# Reading a nanobody interface on a bacterial glutathione S-transferase

The nanobody covered a patch of strands and neighbouring loops on a bacterial glutathione S-transferase. This surface offered aliphatic and aromatic side chains, some exposed backbone and a few acidic groups. All structures and binding outcomes here were predicted by computation, with nothing measured experimentally.

Target sequence, possibly a single domain of the protein: MLLRIASRDEWARDREAGAIPLDPDGFVHCSDPGTVHLPANRVFPGRHDLVLLVIDPEGLPVLWEPGDGDETGPWFPHVYGPVPADAVVAVQEFTPDTDGVFRPPPVL

Starting nanobody: QLQLVESGGGLVQAGGSLRLSCTASGSTSLMGWFRQGPGKEREFVAVITVSLSNTYYVDSVKGRFTISRDNAKNTLYLQMNSLKSEDTAVYYCAASSTSNPRRTYWGKGTRVTVSS

The two are predicted to dock like this:
């Protein structure tokens, strides 16, 4: 499975539209459960309005690529097409710990 | 390990056509083309999913480029029509293998030069 970080408002709009659109850099950014806290802390520090969209990747154009071009660091799944809203099989709250830091979510 | 070998690059005049090929050494779930122009970062061009044959293109090539696959030959194609000087780049084949889906494999690239 793949995980997508979104705000509650962003997901509400994308669900209404029927799909998660490409991000401005040309693909949908996703993560796995072991790495999702990394972009959460980098891009969304301290946010309390976030959810994890749990995505079934079957049939989606997923390529795994290094984060920020660092081949020695973690690799992330990039979806090179819109993600249909019905590919989202679960939505979970994703909030930082009491110290303001996101940590890997419970096993899904 | 999955190996990808591109061919079909060359020198072509603007408005011309070229077909690139990429042969994979093993089973793939997704194949695609990327390109890197002079002094530029590598950019996405097109992908095709193997099981559903869904395709997606970067906007700048829509209507001019066609991605396709021959399953019997395990070969990916990129038909490039109405070529522009902006299409000058090294074109790379990329694929996800079915045996190691969390790894993307890359070919060494094939050079396309579009002259005016």
């Amino acid at each position: 499975m793949l995980l997508r970080i979104a705000s509650r408002d962003e997901w509400a709009r994308d669900r209404e539209a029927g799909a998660i659109p490409l991000d401005p850099d040309g693909f949908v950014h996703c993560s796995d459960p072991g790495t999702v806290h990394l972009p959460a802390n980098r891009v969304f520090p301290g946010r309390h309005d976030l959810v994890l969209l749990v995505i079934d990747p079957e049939g989606l154009p997923v390529l795994w690529e290094p984060g920020d071009g660092d081949e020695t660091g973690p690799w992330f799944p990039h979806v090179y097409g819109p993600v249909p809203a019905d590919a989202v099989v679960a939505v979970q709250e994703f909030t930082p710990d009491t110290d303001g830091v996101f940590r890997p979510p419970p096993v899904l | 390990q999955l190996q990808l070998v591109e061919s079909g690059g060359g020198l072509v005049q603007a408005g011309g056509s070229l077909r690139l090929s990429c042969t994979a050494s093993g089973s793939t779930s997704l194949m695609g083309w990327f390109r890197q122009g002079p002094g530029k970062e590598r950019e996405f061009v097109a992908v095709i999913t193997v099981s559903l044959s869904n395709t997606y293109y970067v906007d700048s090539v829509k209507g001019r480029f066609t991605i396709s696959r021959d399953n019997a030959k395990n070969t990916l194609y990129l038909q490039m029509n109405s070529l522009k000087s902006e299409d000058t780049a090294v074109y790379y084949c990329a694929a996800s293998s079915t045996s190691n889906p969390r790894r993307t494999y890359w070919g060494k690239g094939t050079r396309v030069t579009v002259s005016s």

Numbering is sequential along each chain and follows no antibody scheme. Every edit was on the binder, and each design was made from the running best, initially the starting nanobody.

At the start, binder L30 lay against target P61 and the strand residues V62 and L63. Binder F34, F44, V47 and Y56 gathered around target Y80, in a loop. From CDR3, binder R102, R103 and T104 between them reached target D32, L63, W64 and W75.

## 1. R102S

R102S, in CDR3, came out far behind the running best in the prediction. The arginine had formed a salt bridge with target D32 and rested against W64. Serine has neither the charge nor the reach for that job, and the binder could no longer be placed reliably.

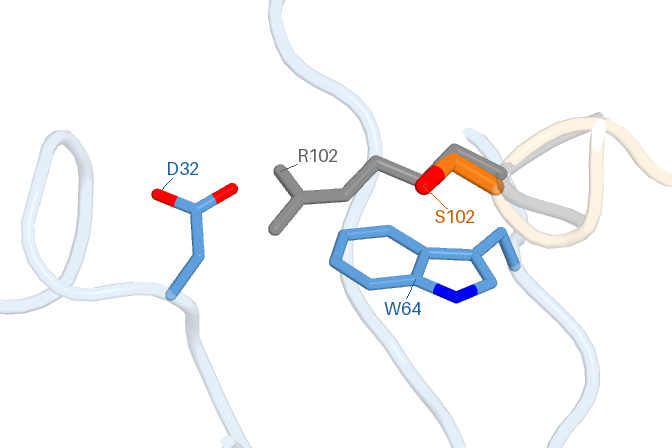
R102S is shown with the old side chain in gray, the new one in orange, and target D32 and W64 in blue. Only one of the repeated predictions is pictured each time, with dashes for its possible hydrogen bonds; only those that persist from model to model count as bonds in the text.

## 2. L30M/R103V

The prediction put L30M/R103V about level with the running best, which stayed unchanged. In CDR1, methionine kept target P61 and L63 but let go of V62. In CDR3, valine lost the arginine's packing against target W75. Neither lost contact seemed essential, although the edits could have offset each other.

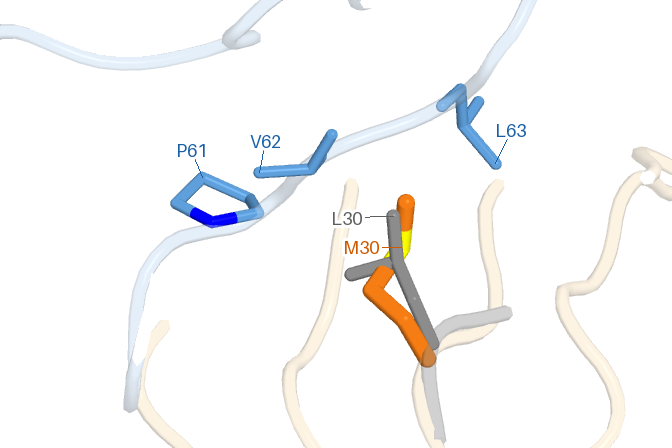
L30M is shown beside target P61, V62 and L63.

## 3. L30F/V47W

With L30F/V47W, the design came out behind in the prediction. Binder F30 retained target P61 and L63 but lost V62. At the edge of CDR2, W47 met target P61, whereas valine had met Y80. The rings may have been too bulky for this patch, but their separate effects were unknown.

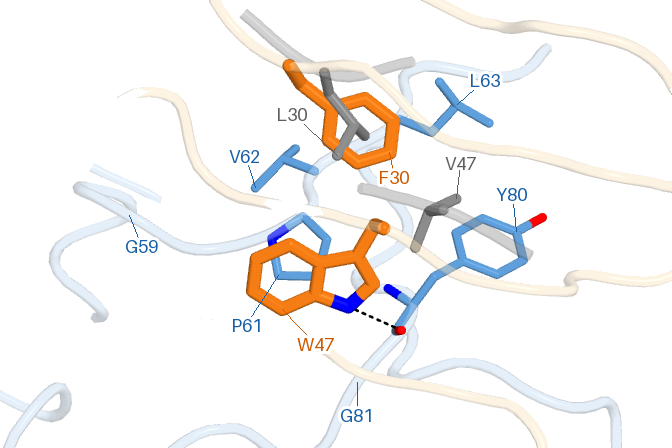
L30F/V47W is shown with target residues including P61, V62, L63 and Y80.

## 4. T49I/R102P

T49I/R102P finished behind the running best in the prediction. In CDR2, isoleucine extended the contact with target P61 to G59 and L60. Proline still lay against target W64 but could not pair with D32. Elsewhere, binder L30 lost target V62, and binder Y56 lost target Y80. These losses plausibly outweighed any benefit from the added packing.

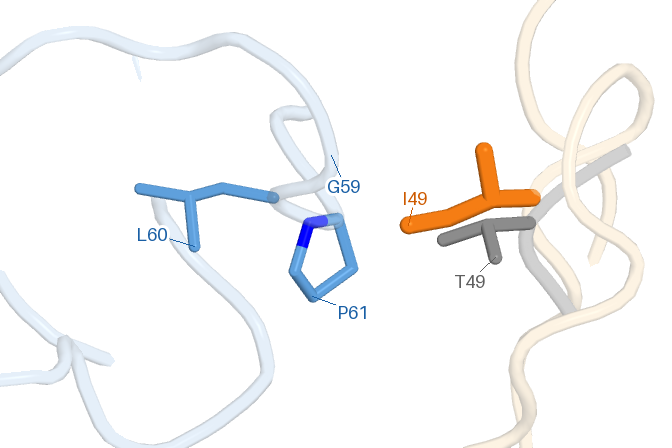
T49I is shown against target G59, L60 and P61.

## 5. R102W

The prediction left R102W far behind. Arginine's contacts with target D32 and W64 gave way to an uncertain binding arrangement. Tryptophan offers a broad surface but no positive charge, which suggested that size alone could not replace arginine here.

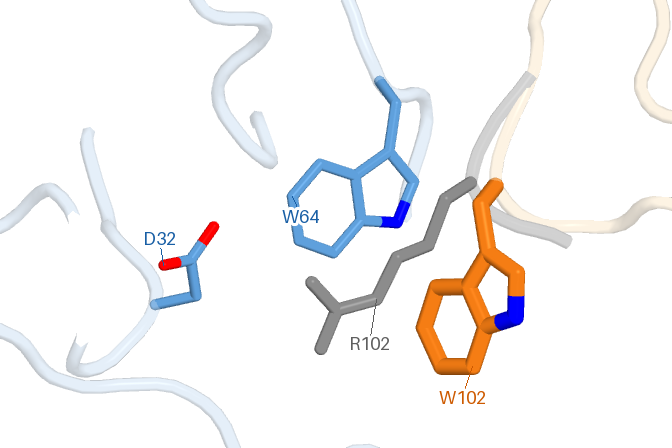
R102W is shown near target D32 and W64.

## 6. L52S

L52S, in CDR2, came out ahead in the prediction and became the running best. Leucine had only grazed target G59, and serine made no consistent target contact, so the contacts did not explain the gain. One possibility was that a small polar residue suited this peripheral loop position better than a hydrophobic one with little to bury against.

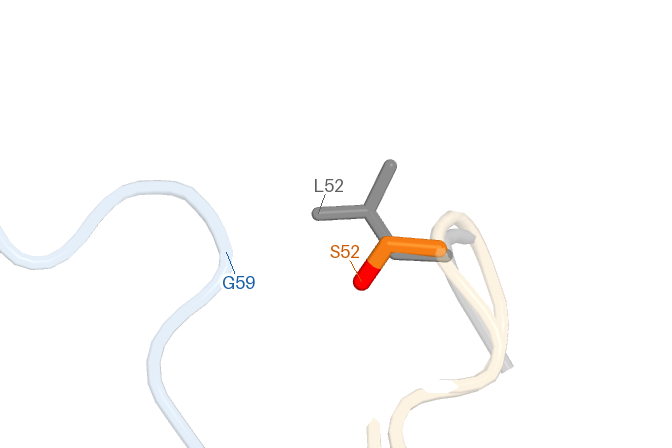
L52S is shown beside target G59.

## 7. T104M

In the prediction, the CDR3 edit T104M fell far behind the new running best. Threonine had made a hydrogen bond to the backbone of target W64, and with methionine no dependable placement emerged. Methionine is longer and has no hydroxyl, so the missing bond, crowding against the strand, or both could have been responsible.

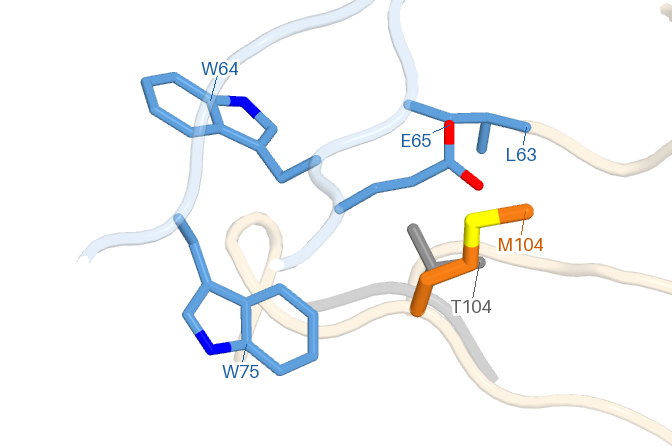
T104M is shown with target L63, W64, E65 and W75.

## 8. P101M/R102L

P101M/R102L came out far behind in the prediction. Binder P101 had just brushed target W64, while R102 had engaged both W64 and D32. The edited complex was too uncertain to assign contacts. Losing the charge fitted the earlier results, though removing proline might also have loosened CDR3.

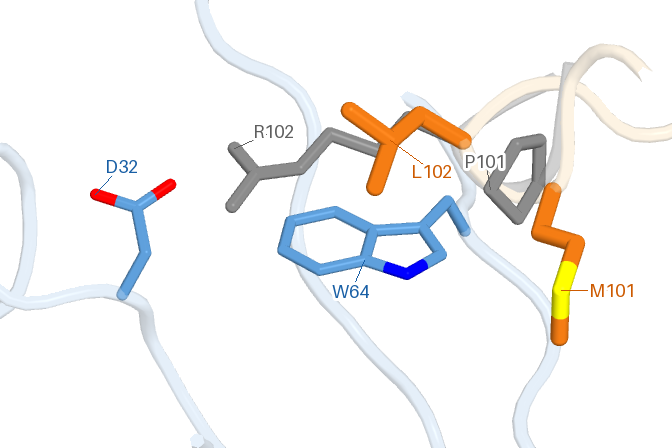
P101M/R102L is shown near target D32 and W64.

## 9. Y56I/R102L

For Y56I/R102L, the predicted result was far behind the running best. Binder Y56, just past CDR2, had been lying across target P61, Y80, G81 and P82. This design removed that ring along with the arginine that paired with target D32, and its position on the target was unresolved. The cost of Y56I alone could not be read from it.

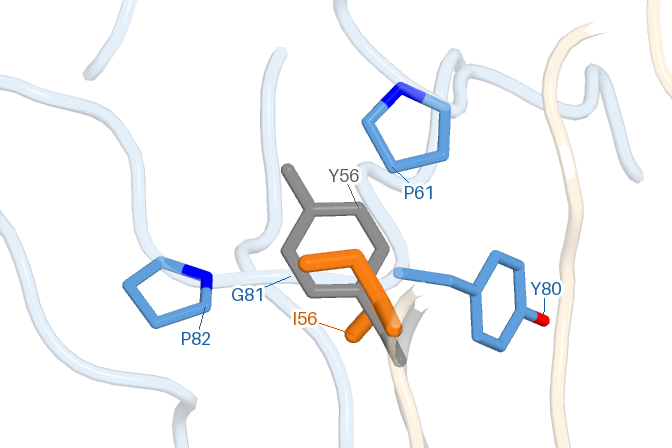
Y56I is shown with target P61, Y80, G81 and P82.

## 10. R102N

R102N landed far behind in the prediction. Asparagine still rested against target W64, but the salt bridge to D32 was gone. As a single edit with interpretable contacts, it gave clearer evidence that touching W64 was insufficient and that the charge pair probably mattered.

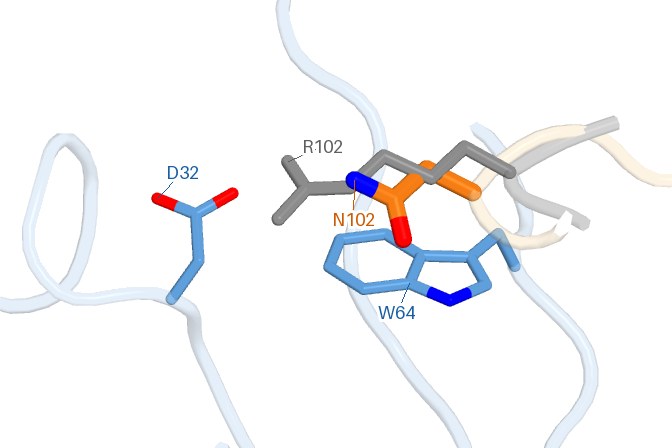
R102N is shown beside target D32 and W64.

## 11. P101A/R103K

P101A/R103K came out roughly even in the prediction and was not carried forward. Alanine skimmed target W64, as proline had. Lysine made only glancing contact with target W64 and W75, replacing arginine's fuller packing on W75. Both neighbours of binder R102 therefore appeared more tolerant than R102 itself.

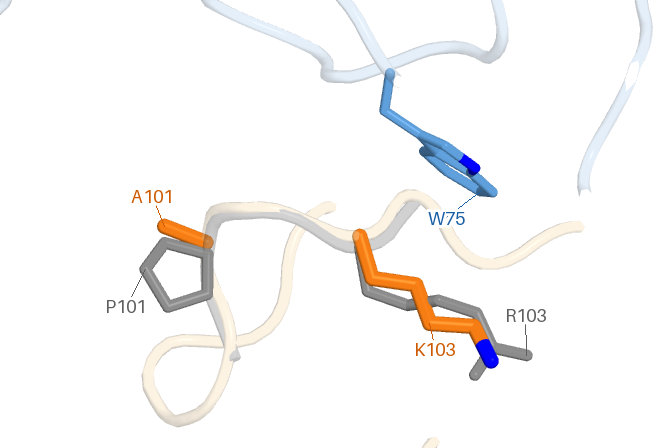
P101A/R103K is shown with target W75.

## 12. S52T/Y56A

The prediction placed S52T/Y56A far behind. Neither serine nor threonine at binder position 52 held a lasting target contact. Alanine at 56 gave up the tyrosine's packing on target P61, Y80, G81 and P82, leaving a faint touch on Y80, while binder V47 picked up target P61. Removal of the ring was the likelier cause, although it was not tested alone.

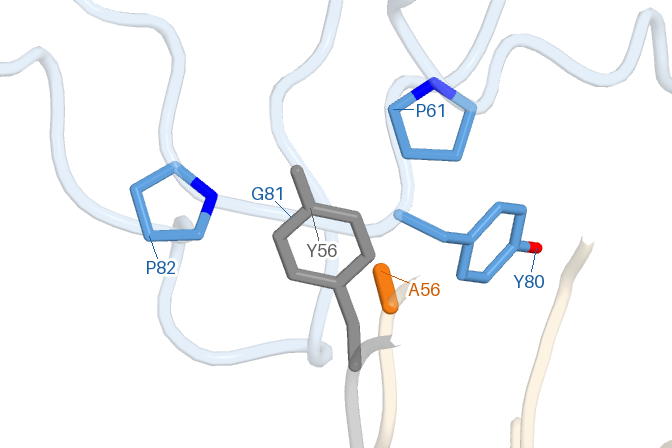
Y56A is shown against target P61, Y80, G81 and P82.

## 13. N54H/R102I

N54H/R102I ended far behind the running best in the prediction. Binder N54, in CDR2, had no stable target contact to lose, whereas isoleucine at 102 could not reproduce the salt bridge to target D32. That made R102I the natural suspect, but the modelled complex was too uncertain to show what either new residue did.

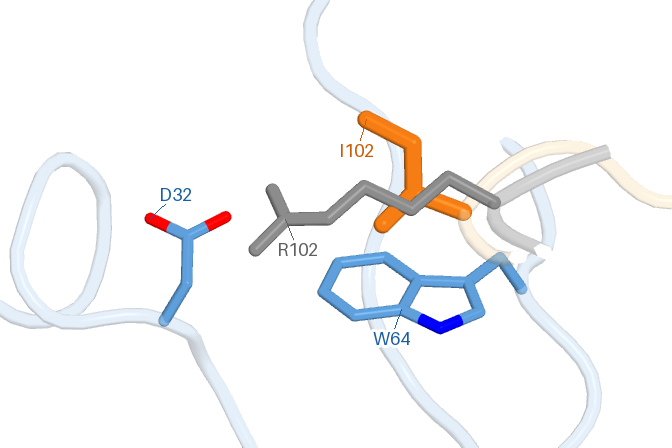
R102I is shown near target D32 and W64.

## 14. L30M/A95L

With L30M/A95L, the binder came out behind in the prediction. Methionine again kept target P61 and L63 and lost V62. Binder position 95, at the base of CDR3, only grazed target L63 before and after. Because L30M had been part of a level result in design 2, the extra bulk at 95 may have been the problem, though the contacts did not show why.

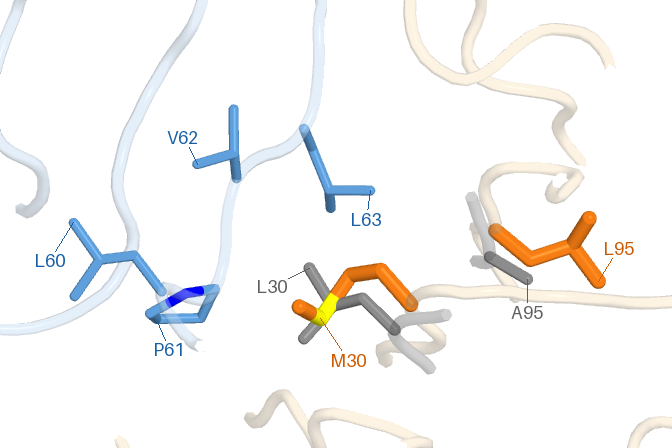
L30M/A95L is shown with target L60, P61, V62 and L63.

## 15. V47L/T49V

V47L/T49V moved ahead in the prediction, and both edits joined L52S in the running best. Leucine kept target Y80 and also reached L63. Valine, which has a methyl where threonine has a hydroxyl, kept target P61 and added G59. Binder Y56 meanwhile lost target Y80 and P82.

Better aliphatic coverage of this largely nonpolar patch probably outweighed that loss, although neither edit could be credited alone.

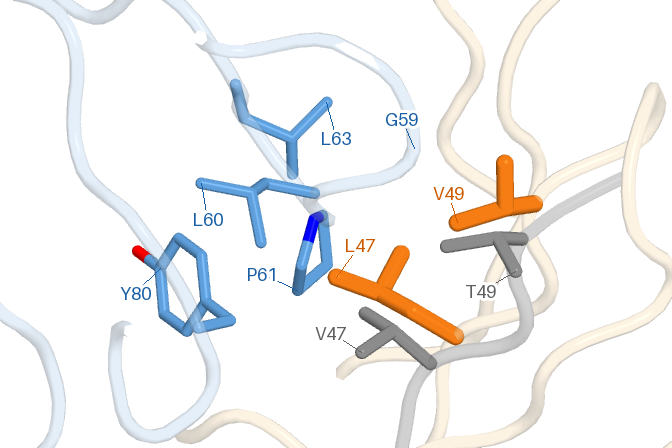
V47L/T49V is shown with target G59, L60, P61, L63 and Y80.

## 16. Y56F/R102Y

Against the updated running best, Y56F/R102Y came out behind in the prediction. Phenylalanine preserved the contacts with target P61 and G81, so these did not appear to need the tyrosine hydroxyl. Tyrosine at 102 lay against target W64 but supplied no salt bridge to D32, the more plausible source of the decline.

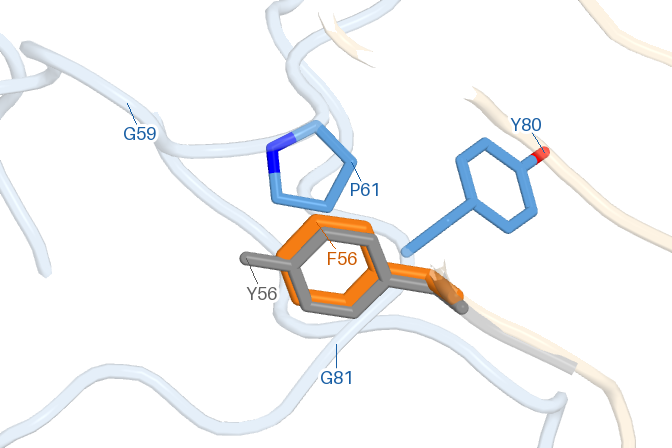
Y56F is shown beside target G59, P61, Y80 and G81.

## 17. L30V/S96A

The prediction put L30V/S96A ahead, making it the running best. Valine kept target L63 while giving up leucine's contacts with P61 and V62. Early in CDR3, serine had lightly touched target V62 and L63, and alanine brushed only L63.

The contacts shrank, so they did not account for the gain. Smaller nonpolar side chains may have let the loops settle more comfortably against the strand, but the edits were not tested separately.

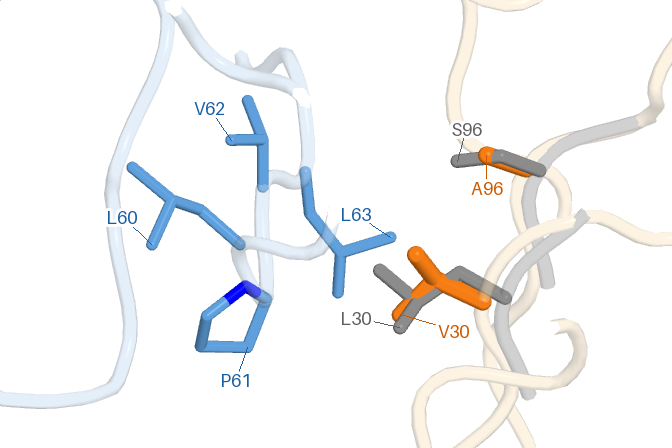
L30V/S96A is shown with target L60, P61, V62 and L63.

## 18. R102Y/R103F

R102Y/R103F came out far behind in the prediction. Binder R102 had engaged target D32 and W64, and binder R103 had leaned on target W75. With aromatic rings at both positions, no trustworthy arrangement was found. The missing salt bridge probably contributed, and removing the neighbouring charge may have added to the cost.

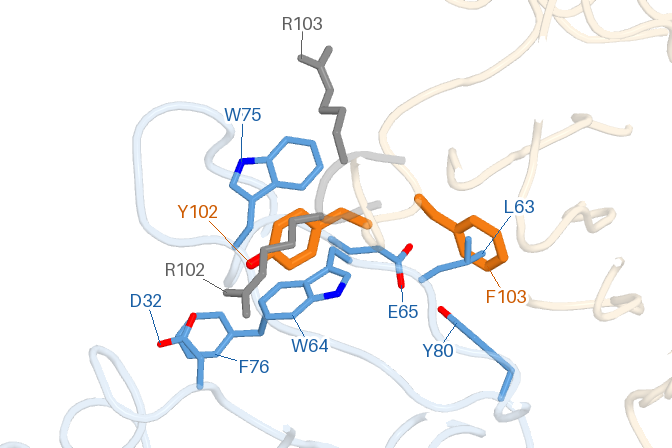
R102Y/R103F is laid onto the earlier design's pose, with target residues including D32, W64 and W75.

## What this target wants from a binder

The overall best was design 17, carrying L30V/V47L/T49V/L52S/S96A. It came out far ahead of the starting nanobody in the prediction, and its interface was modelled with confidence.

Final sequence: QLQLVESGGGLVQAGGSLRLSCTASGSTSVMGWFRQGPGKEREFVALIVVSSSNTYYVDSVKGRFTISRDNAKNTLYLQMNSLKSEDTAVYYCAAASTSNPRRTYWGKGTRVTVSS

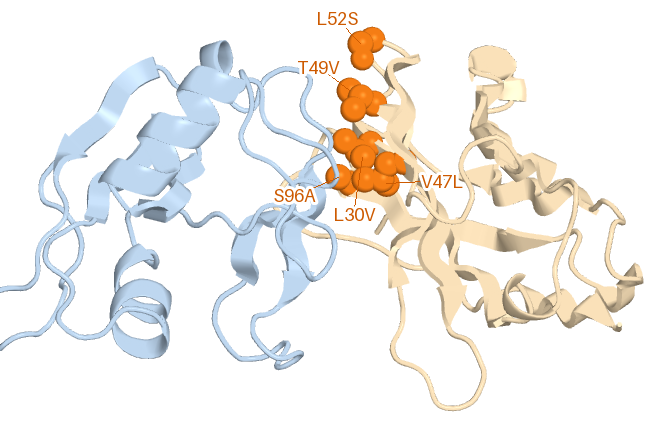
The whole final complex is shown with the target in pale blue, the binder in pale orange, and the side chains that differ from the start as orange spheres.

The predictions most clearly favored arginine at binder position 102, where it paired with target D32 and lay against W64. Every design that replaced it fell behind, whether the substitute was polar, aliphatic or aromatic, though lysine was not tried. They also favored threonine over methionine at 104, where threonine packed against target L63 and hydrogen bonded to the W64 backbone.

Over target G59, P61, L63 and Y80, the predictions favored modest aliphatic side chains: binder V30, L47 and V49. Binder F34 and F44 also covered target Y80 but were never varied. An aromatic ring appeared worth keeping at binder position 56, which ended up against target P61 and G81.

At the margins, the favored design had a small polar residue at binder position 52 and alanine at 96, while 101 and 103 tolerated some change. The predictions argued against removing the charge at 102 or the hydroxyl-bearing side chain at 104. With less certainty, since those edits came in pairs, they also argued against trimming away the ring at 56 or adding much bulk at 30, 47 and 95.